# Side-chain replacements in an antibody against a HicB-like antitoxin

A methionine, long, flexible and oily, sits on a helix of this target, a HicB-like antitoxin domain-containing protein from Bacillota. The surrounding site spans helices, strands and loops, mixing nonpolar side chains with many acidic ones.

Target sequence: MKKDCYVYPAIFTYEDDGISVEFPDLPGCLTCADTTEEAIKMAKEALGLHLYGIEEENETLPVASNIRDLSLEKNQIPILIDIEF

Starting antibody Fv: VH: QVQLQESGPGLVKPSQTLSLTCSFSGFSLDTSSVGVGWIRQPSGKGLEWLAHIWSQNYKNYNPSLKSRLTISKDTSKNQVSLKITSVTAADTAVYFCAHFGDSRGSFTYWGQGTLVTVSS VL: DIQMTQSTSSLSASVGDRVTITCRASQSIGKLLNWYQQKPGKAVKLLIYKASRLQSGVPSRFSGSGSGTDYTLTISSLQQEDFATYFCQQSFYSRLTFGQGTKLEIK

Structure prediction before any mutation:
């Protein structure tokens, strides 16, 4: 992994049984948690693994969506997730 | 109603290339967060994920088999193809394709599977 | 890679029994754990996704629970049609992996 900071928006969906996290630009990059703090931690781990997998396959990383362009439901909050290698 | 169906050669000789096609209906691979994956099951054994391809054309491969696998899609025909090169008897299995994606993160709908036997 | 382990390969049970099937991941998987049912000659069927969420059309006697590395599938009152093989599968990492399967047999 090159020395870079990677930032992608994640969508946090708040439901009665927990928080679901998905990355609109990274198909299959998902996690869940019971608290926002844990969800942020798990989102960083999921992002790191997913980006590692993309680069190991020699594929181009997707361009991150602008957070202002995301379509959100009332129970959803967008959070920028960053990782540094 | 989502449906998927596998088609393949039935019998393949060792060292040849196995080609499989998944034909599906009830969804399209031009929808975000949707993909199609391939899973196989040797007789009496468990499920082994092989590869999947997303509507955005991103691909993931089982690393133990990656050098022999190629997955591709034809969105206009609602088809996904898998090729496995240099087959051996260890590749004898039932091959399934399945819808994967959306926010569930799961193989939501599966085909019935197609048996491929590698034999001289 | 994330290894999924179903330590029990076969279970015997009777109709009406409460059955629990377990699955362990080699690392935390953020509840991205699915359960599938396989019967001979039938398409594989999704039962539970995200550890505890019931797929549409699946009877309510099926439930899932767990977090971190340890997950369970529970059938509260076993029916004749529930004799099958059950697989767990993680979706936390893009290199997807299944457990070895647990065959549920009639006693």
């Amino acid at each position: 992994m090159k020395k870079d900071c990677y930032v992608y928006p994640a969508i946090f969906t708040y439901e009665d049984d927990g928080i679901s996290v998905e990355f609109p630009d990274l198909p299959g990059c998902l996690t869940c948690a019971d608290t926002t703090e844990e969800a942020i931690k798990m989102a960083k781990e999921a992002l790191g693994l997913h980006l590692y997998g993309i680069e190991e396959e020699n594929e181009t990383l997707p361009v991150a969506s602008n957070i202002r362009d995301l379509s959100l439901e009332k129970n959803q909050i967008p959070i920028l997730i960053d990782i540094e290698f | 109603q989502v449906q998927l169906q596998e088609s393949g050669p039935g019998l393949v000789k060792p060292s040849q290339t196995l080609s499989l096609t998944c034909s599906f209906s009830g969804f399209s691979l031009d929808t975000s967060s949707v993909g199609v994956g391939w899973i196989r099951q040797p007789s009496g054994k468990g499920l082994e994920w092989l590869a999947h391809i997303w509507s955005q054309n991103y691909k993931n491969y089982n690393p133990s088999l990656k050098s022999r696998l190629t997955i591709s899609k034809d969105t206009s025909k609602n088809q996904v193809s898998l090729k496995i090169t240099s087959v051996t008897a260890a590749d004898t299995a039932v091959y399934f394709c399945a819808h994967f994606g959306d926010s569930r993160g799961s193989f939501t709908y599966w085909g019935q599977g197609t048996l491929v036997t590698v034999s001289s | 890679d994330i290894q999924m382990t179903q330590s029990t390969s076969s279970l015997s049970a009777s109709v009406g029994d409460r059955v629990t099937i377990t699955c362990r991941a080699s690392q935390s998987i953020g509840k991205l754990l699915n359960w599938y049912q396989q019967k001979p000659g039938k398409a594989v069927k999704l039962l539970i996704y995200k550890a505890s969420r019931l797929q549409s059309g699946v009877p309510s006697r099926f439930s899932g629970s767990g977090s971190g590395t340890d997950y369970t599938l529970t059938i509260s009152s076993l029916q004749q049609e529930d004799f099958a093989t059950y697989f767990c599968q993680q979706s936390f990492y893009s290199r997807l992996t299944f457990g070895q399967g647990t065959k549920l047999e009639i006693k």

All structures and binding effects here were computed, with nothing measured. Each variant was compared with its parent, the best design up to that point. Antibody residues are labelled heavy or light, and numbering runs sequentially along each chain.

## Heavy K59I and light R53N

This variant's predicted affinity sank far below the parent's. In CDR-L2, light Arg53 had formed salt bridges with target Glu15 and Asp17 and a hydrogen bond to Ser20, while heavy Lys59 in CDR-H2 only grazed target Glu59. The variant could not be placed reliably on the target. Losing the charge at light 53 is a plausible cause, though the replacements were not separated.

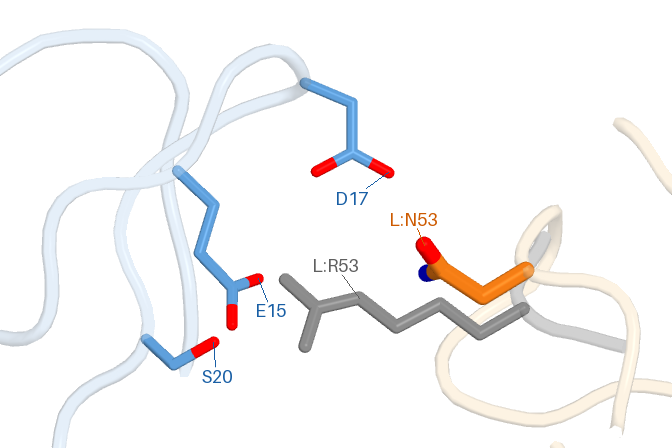
Light R53N beside target Glu15, Asp17 and Ser20, with the old side chain gray, the new one orange and target residues blue. Each close-up shows one of several predicted models, with close polar atoms joined by dashes; only those that persist from model to model count as bonds in the text.

## Heavy K59L

With heavy K59L introduced, computed affinity held about steady, and the parent stayed. Leucine made no lasting contact, while light Arg95 gained a salt bridge to target Glu57. The lysine's brush with target Glu59 seemed dispensable.

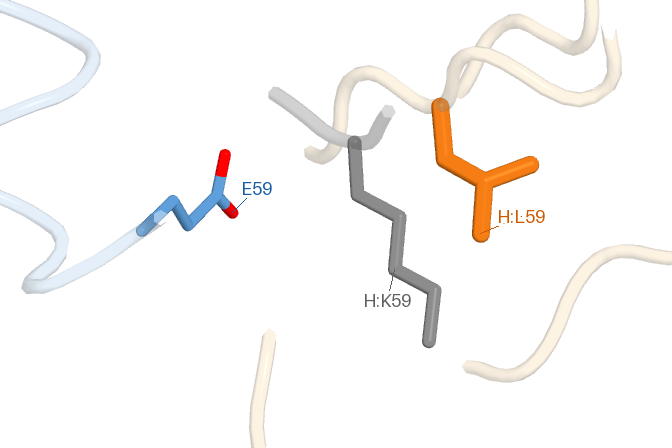
Heavy K59L near target Glu59.

## Light F92V

The prediction for light F92V was a steep decline. Light Phe92, in CDR-L3, had nestled against target Thr31 and the helical residues Met42, Glu45, Ala46 and Leu49. Valine gave no trustworthy pose, perhaps because its short branches could not cover the same surface.

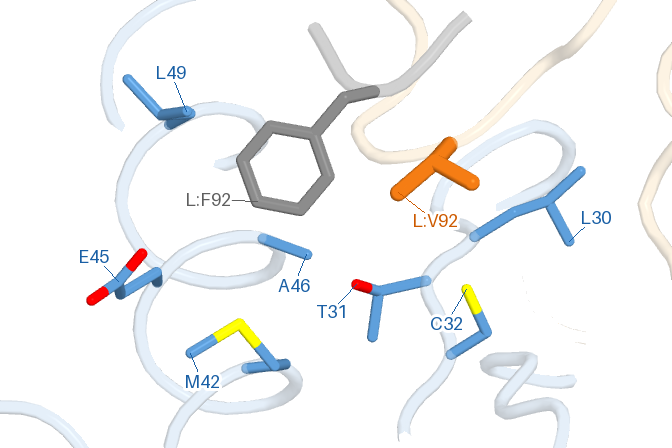
Light F92V with target Thr31, Met42, Glu45, Ala46 and Leu49.

## Heavy G105E and light F92L

Modelled binding under this pair was severely impaired, and the pose became uncertain. Leucine removed the ring from light 92, while glutamate added bulk and charge where heavy Gly105, in CDR-H3, had skimmed target Leu30. Either could have been responsible.

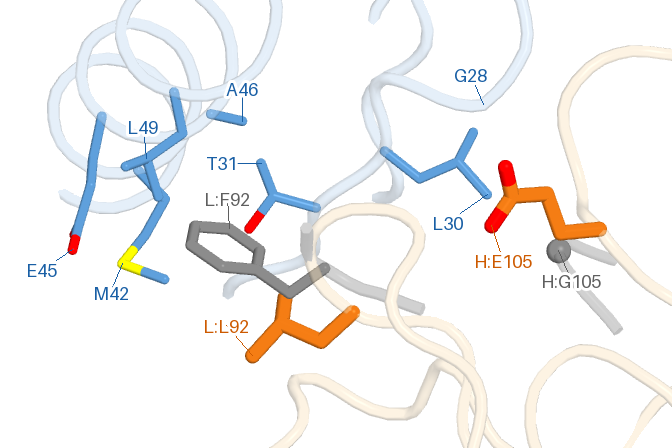
Light F92L and heavy G105E with target Gly28, Leu30, Met42 and Leu49.

## Heavy S33R

The heavy S33R variant's predicted affinity rose above the parent's. Serine at this CDR-H1 position had made no persistent contact. Arginine formed a salt bridge with target Glu22, hydrogen-bonded to the backbone of Phe23 and Pro24, and rested against that proline. Its length and positive charge apparently brought an acidic patch within reach, and it was carried forward.

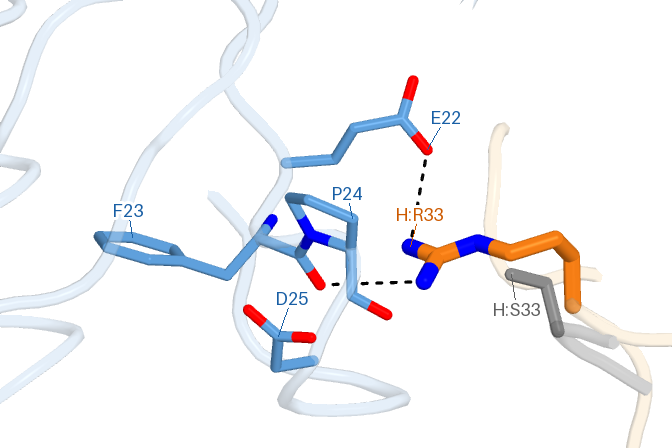
Heavy S33R with target Glu22, Phe23, Pro24 and Asp25.

## Heavy Y58I

With heavy Y58I in CDR-H2, expected affinity hardly moved. Tyrosine had lain against target Pro27 and Pro62, whereas isoleucine kept only Pro27. A smaller nonpolar side chain seemed adequate in this parent, but tyrosine was retained.

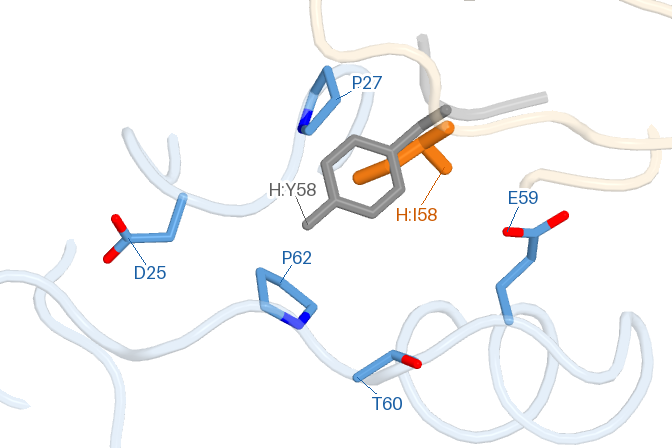
Heavy Y58I with target Pro27 and Pro62.

## Light F92E

For light F92E, the computed result was a large drop. No dependable pose emerged to compare with the ring's packing. Glutamate probably suited the site poorly, putting a negative charge among nonpolar side chains and near target Glu45.

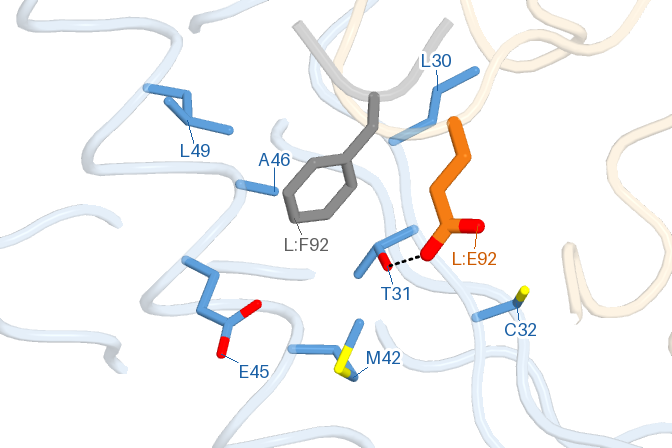
Light F92E with target Met42, Glu45, Ala46 and Leu49.

## Heavy Y61N and light R53K

Predicted binding improved under these replacements, and both joined the parent. Heavy Tyr61 in CDR-H2 had scarcely met target Glu57, but asparagine hydrogen-bonded to it through both backbone and side chain. Light Lys53 preserved the salt bridges to target Glu15 and Asp17 while losing the bond to Ser20. Heavy Tyr58 also gained contact with target Glu59. The new hydrogen bonds may explain the gain, but neither replacement was tested alone.

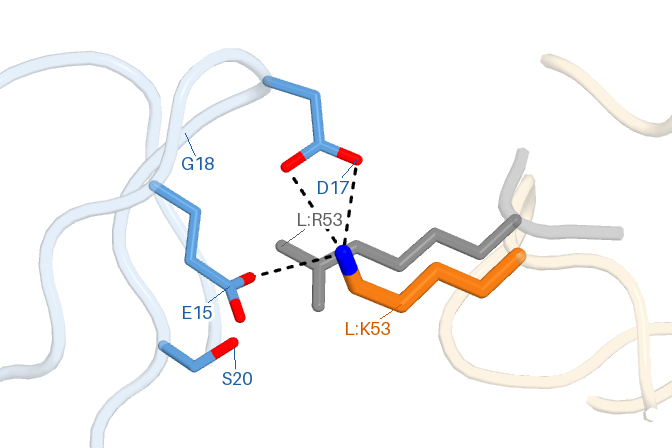
Light R53K with target Glu15, Asp17 and Ser20.

## Light S91E

The light S91E variant's modelled affinity fell far below the parent's. This CDR-L3 serine had only brushed target Gly28, and glutamate left the complex without a reliable arrangement. So faint a contact explains little, though there may have been no room for a larger, charged group.

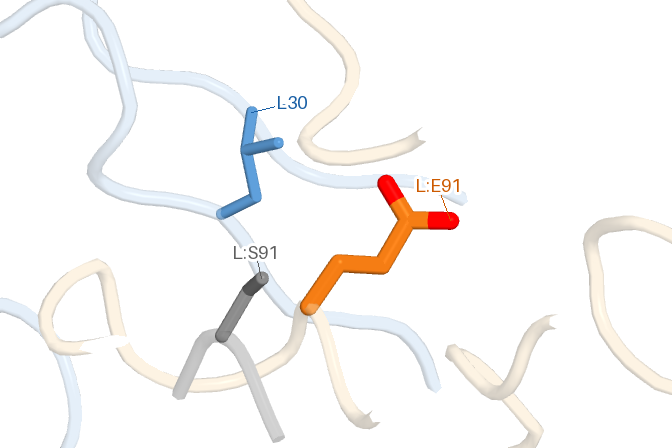
Light S91E near target Leu30.

## Light F92M

With light F92M introduced, predicted affinity fell sharply. Methionine still touched target Met42 and Ala46 but lost Thr31, Glu45 and Leu49. Elsewhere, heavy Tyr58 let go of target Glu59 and Thr60, and heavy Lys59 lost a backbone hydrogen bond to that glutamate. A flexible hydrophobic chain seemed a poor substitute for a broad, rigid ring.

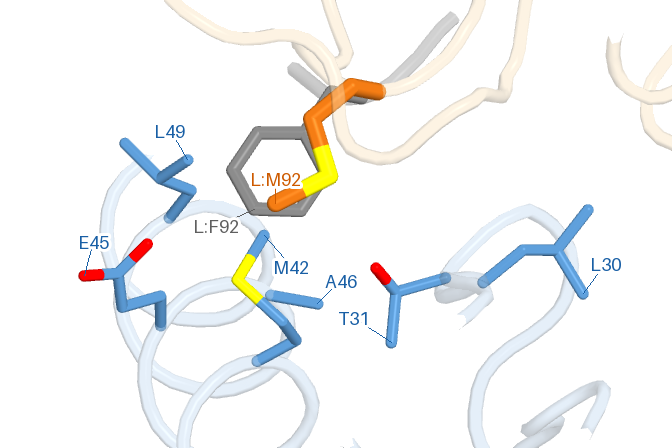
Light F92M with target Thr31, Met42, Ala46 and Leu49.

## Heavy Y58F

The computed verdict on heavy Y58F was a decline. Removing the hydroxyl cost a hydrogen bond to the backbone of target Thr60. The ring kept target Pro62 but traded Glu59 for Pro27 and Ile54. Heavy Asp102 gained a hydrogen bond to the backbone of target Gly28, yet also approached the like-charged Glu22.

The lost Thr60 bond may have mattered. Isoleucine had been tolerated without a hydroxyl, but in an earlier parent that did not show this bond.

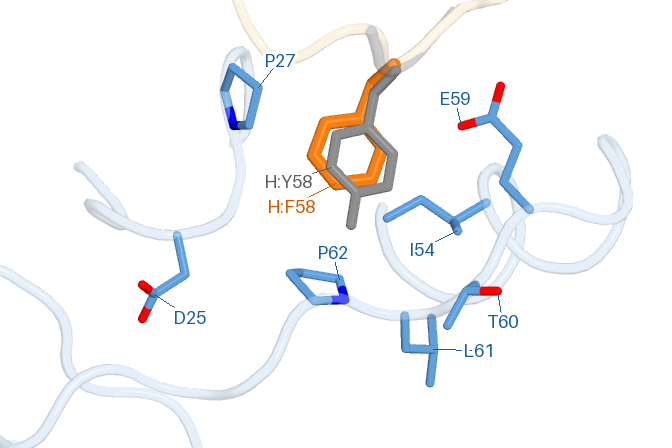
Heavy Y58F with target Pro27, Ile54, Glu59, Thr60 and Pro62.

## Heavy N60F

Modelled binding improved under heavy N60F. Asparagine at this CDR-H2 position had made only glancing contact with target Gly53 and Glu57. Phenylalanine settled against target His50, Gly53 and Ile54. Glycine leaves an open spot on a helix surface, which a flat ring could plausibly cover. This variant became the parent.

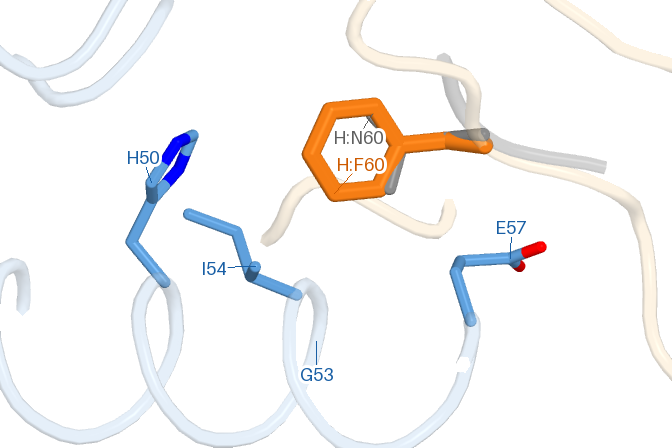
Heavy N60F with target His50, Gly53, Ile54 and Glu57.

## Light S28F and light L32K

This CDR-L1 variant's expected affinity dropped far below the parent's. Light Ser28 had just reached target Met42, while light Leu32 had pressed against target Leu30 and Thr31. No credible pose remained. Burying a lysine there would probably be costly, although the added phenylalanine could also have interfered.

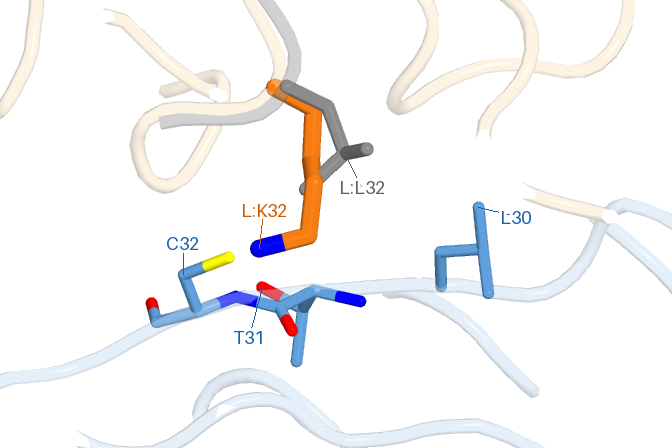
Light L32K, laid onto the parent's pose, with target Leu30, Thr31 and Cys32.

## Heavy G105F

With heavy G105F in place, computed affinity fell steeply. Where glycine had skimmed target Leu30, phenylalanine leaned on target Gly28, and heavy Tyr58 lost its packing against target Ile54. The extra bulk may have disturbed the neighboring fit.

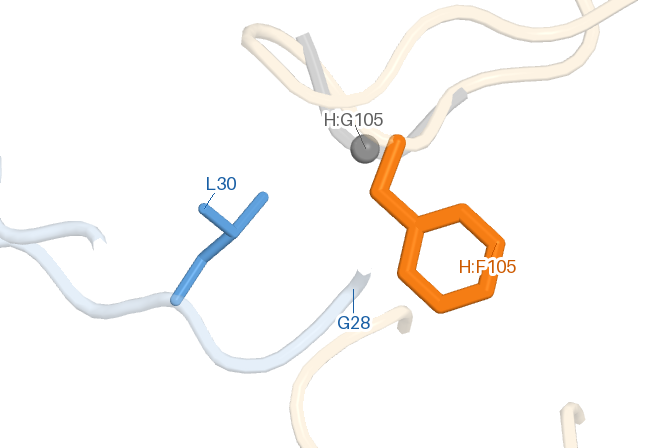
Heavy G105F with target Gly28 and Leu30.

## Light F92T

The prediction for light F92T was a large loss. Threonine reduced the ring's packing to faint contacts with target Leu30, Thr31, Met42 and Ala46. Heavy Tyr58 and Asn61 lost hydrogen bonding, and light Lys50 left target Cys32. New contacts from light Lys31 to target Asp17 and from light Tyr93 to target Glu45 apparently could not compensate.

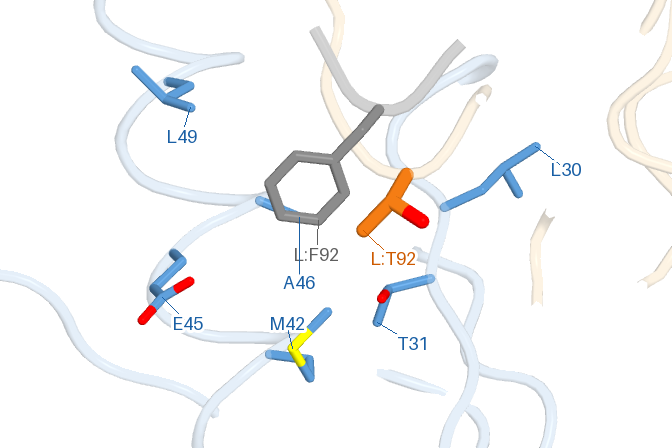
Light F92T with target Leu30, Thr31, Met42 and Ala46.

## Heavy N61R

Predicted binding was preserved under heavy N61R. Arginine kept the backbone hydrogen bond to target Glu57 and exchanged asparagine's side-chain bond for packing and a salt bridge. The trade appeared roughly even, so the parent stayed.

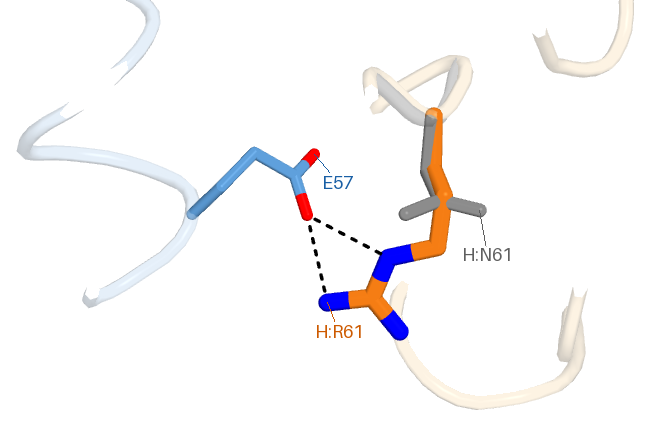
Heavy N61R beside target Glu57.

## The design with heavy S33R, N60F, Y61N and light R53K

The best design carried these four replacements. It was predicted to bind far better than the start, with a confidently modelled interface.

Final sequence: VH: QVQLQESGPGLVKPSQTLSLTCSFSGFSLDTSRVGVGWIRQPSGKGLEWLAHIWSQNYKFNNPSLKSRLTISKDTSKNQVSLKITSVTAADTAVYFCAHFGDSRGSFTYWGQGTLVTVSS VL: DIQMTQSTSSLSASVGDRVTITCRASQSIGKLLNWYQQKPGKAVKLLIYKASKLQSGVPSRFSGSGSGTDYTLTISSLQQEDFATYFCQQSFYSRLTFGQGTKLEIK

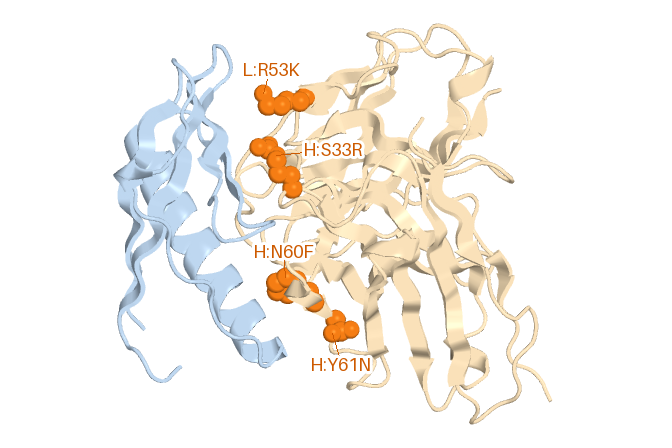
The whole final complex, with the target pale blue, the antibody pale orange and side chains that differ from the start as orange spheres.

## What this target wants from a binder

Most clearly, the predictions favored phenylalanine at light 92, against the target helix bearing Met42. Valine, glutamate, methionine and threonine each did far worse. They also favored phenylalanine at heavy 60, over target Gly53, and tyrosine at heavy 58 once it bonded to target Thr60. Heavy Trp54, light Leu32 and light Tyr93 supplied further packing, though none was replaced alone.

Near the target's acidic residues, the models favored positive charges or hydrogen-bond donors: a basic residue at light 53, asparagine or arginine at heavy 61, and arginine at heavy 33, although that arginine's contacts were not evident in the final model.

The predictions argued against bulk at heavy 105 and glutamate at light 91, even though the original residues hardly touched the target. Paired replacements suggested, less firmly, avoiding a charge at light 32 or a neutral residue at light 53.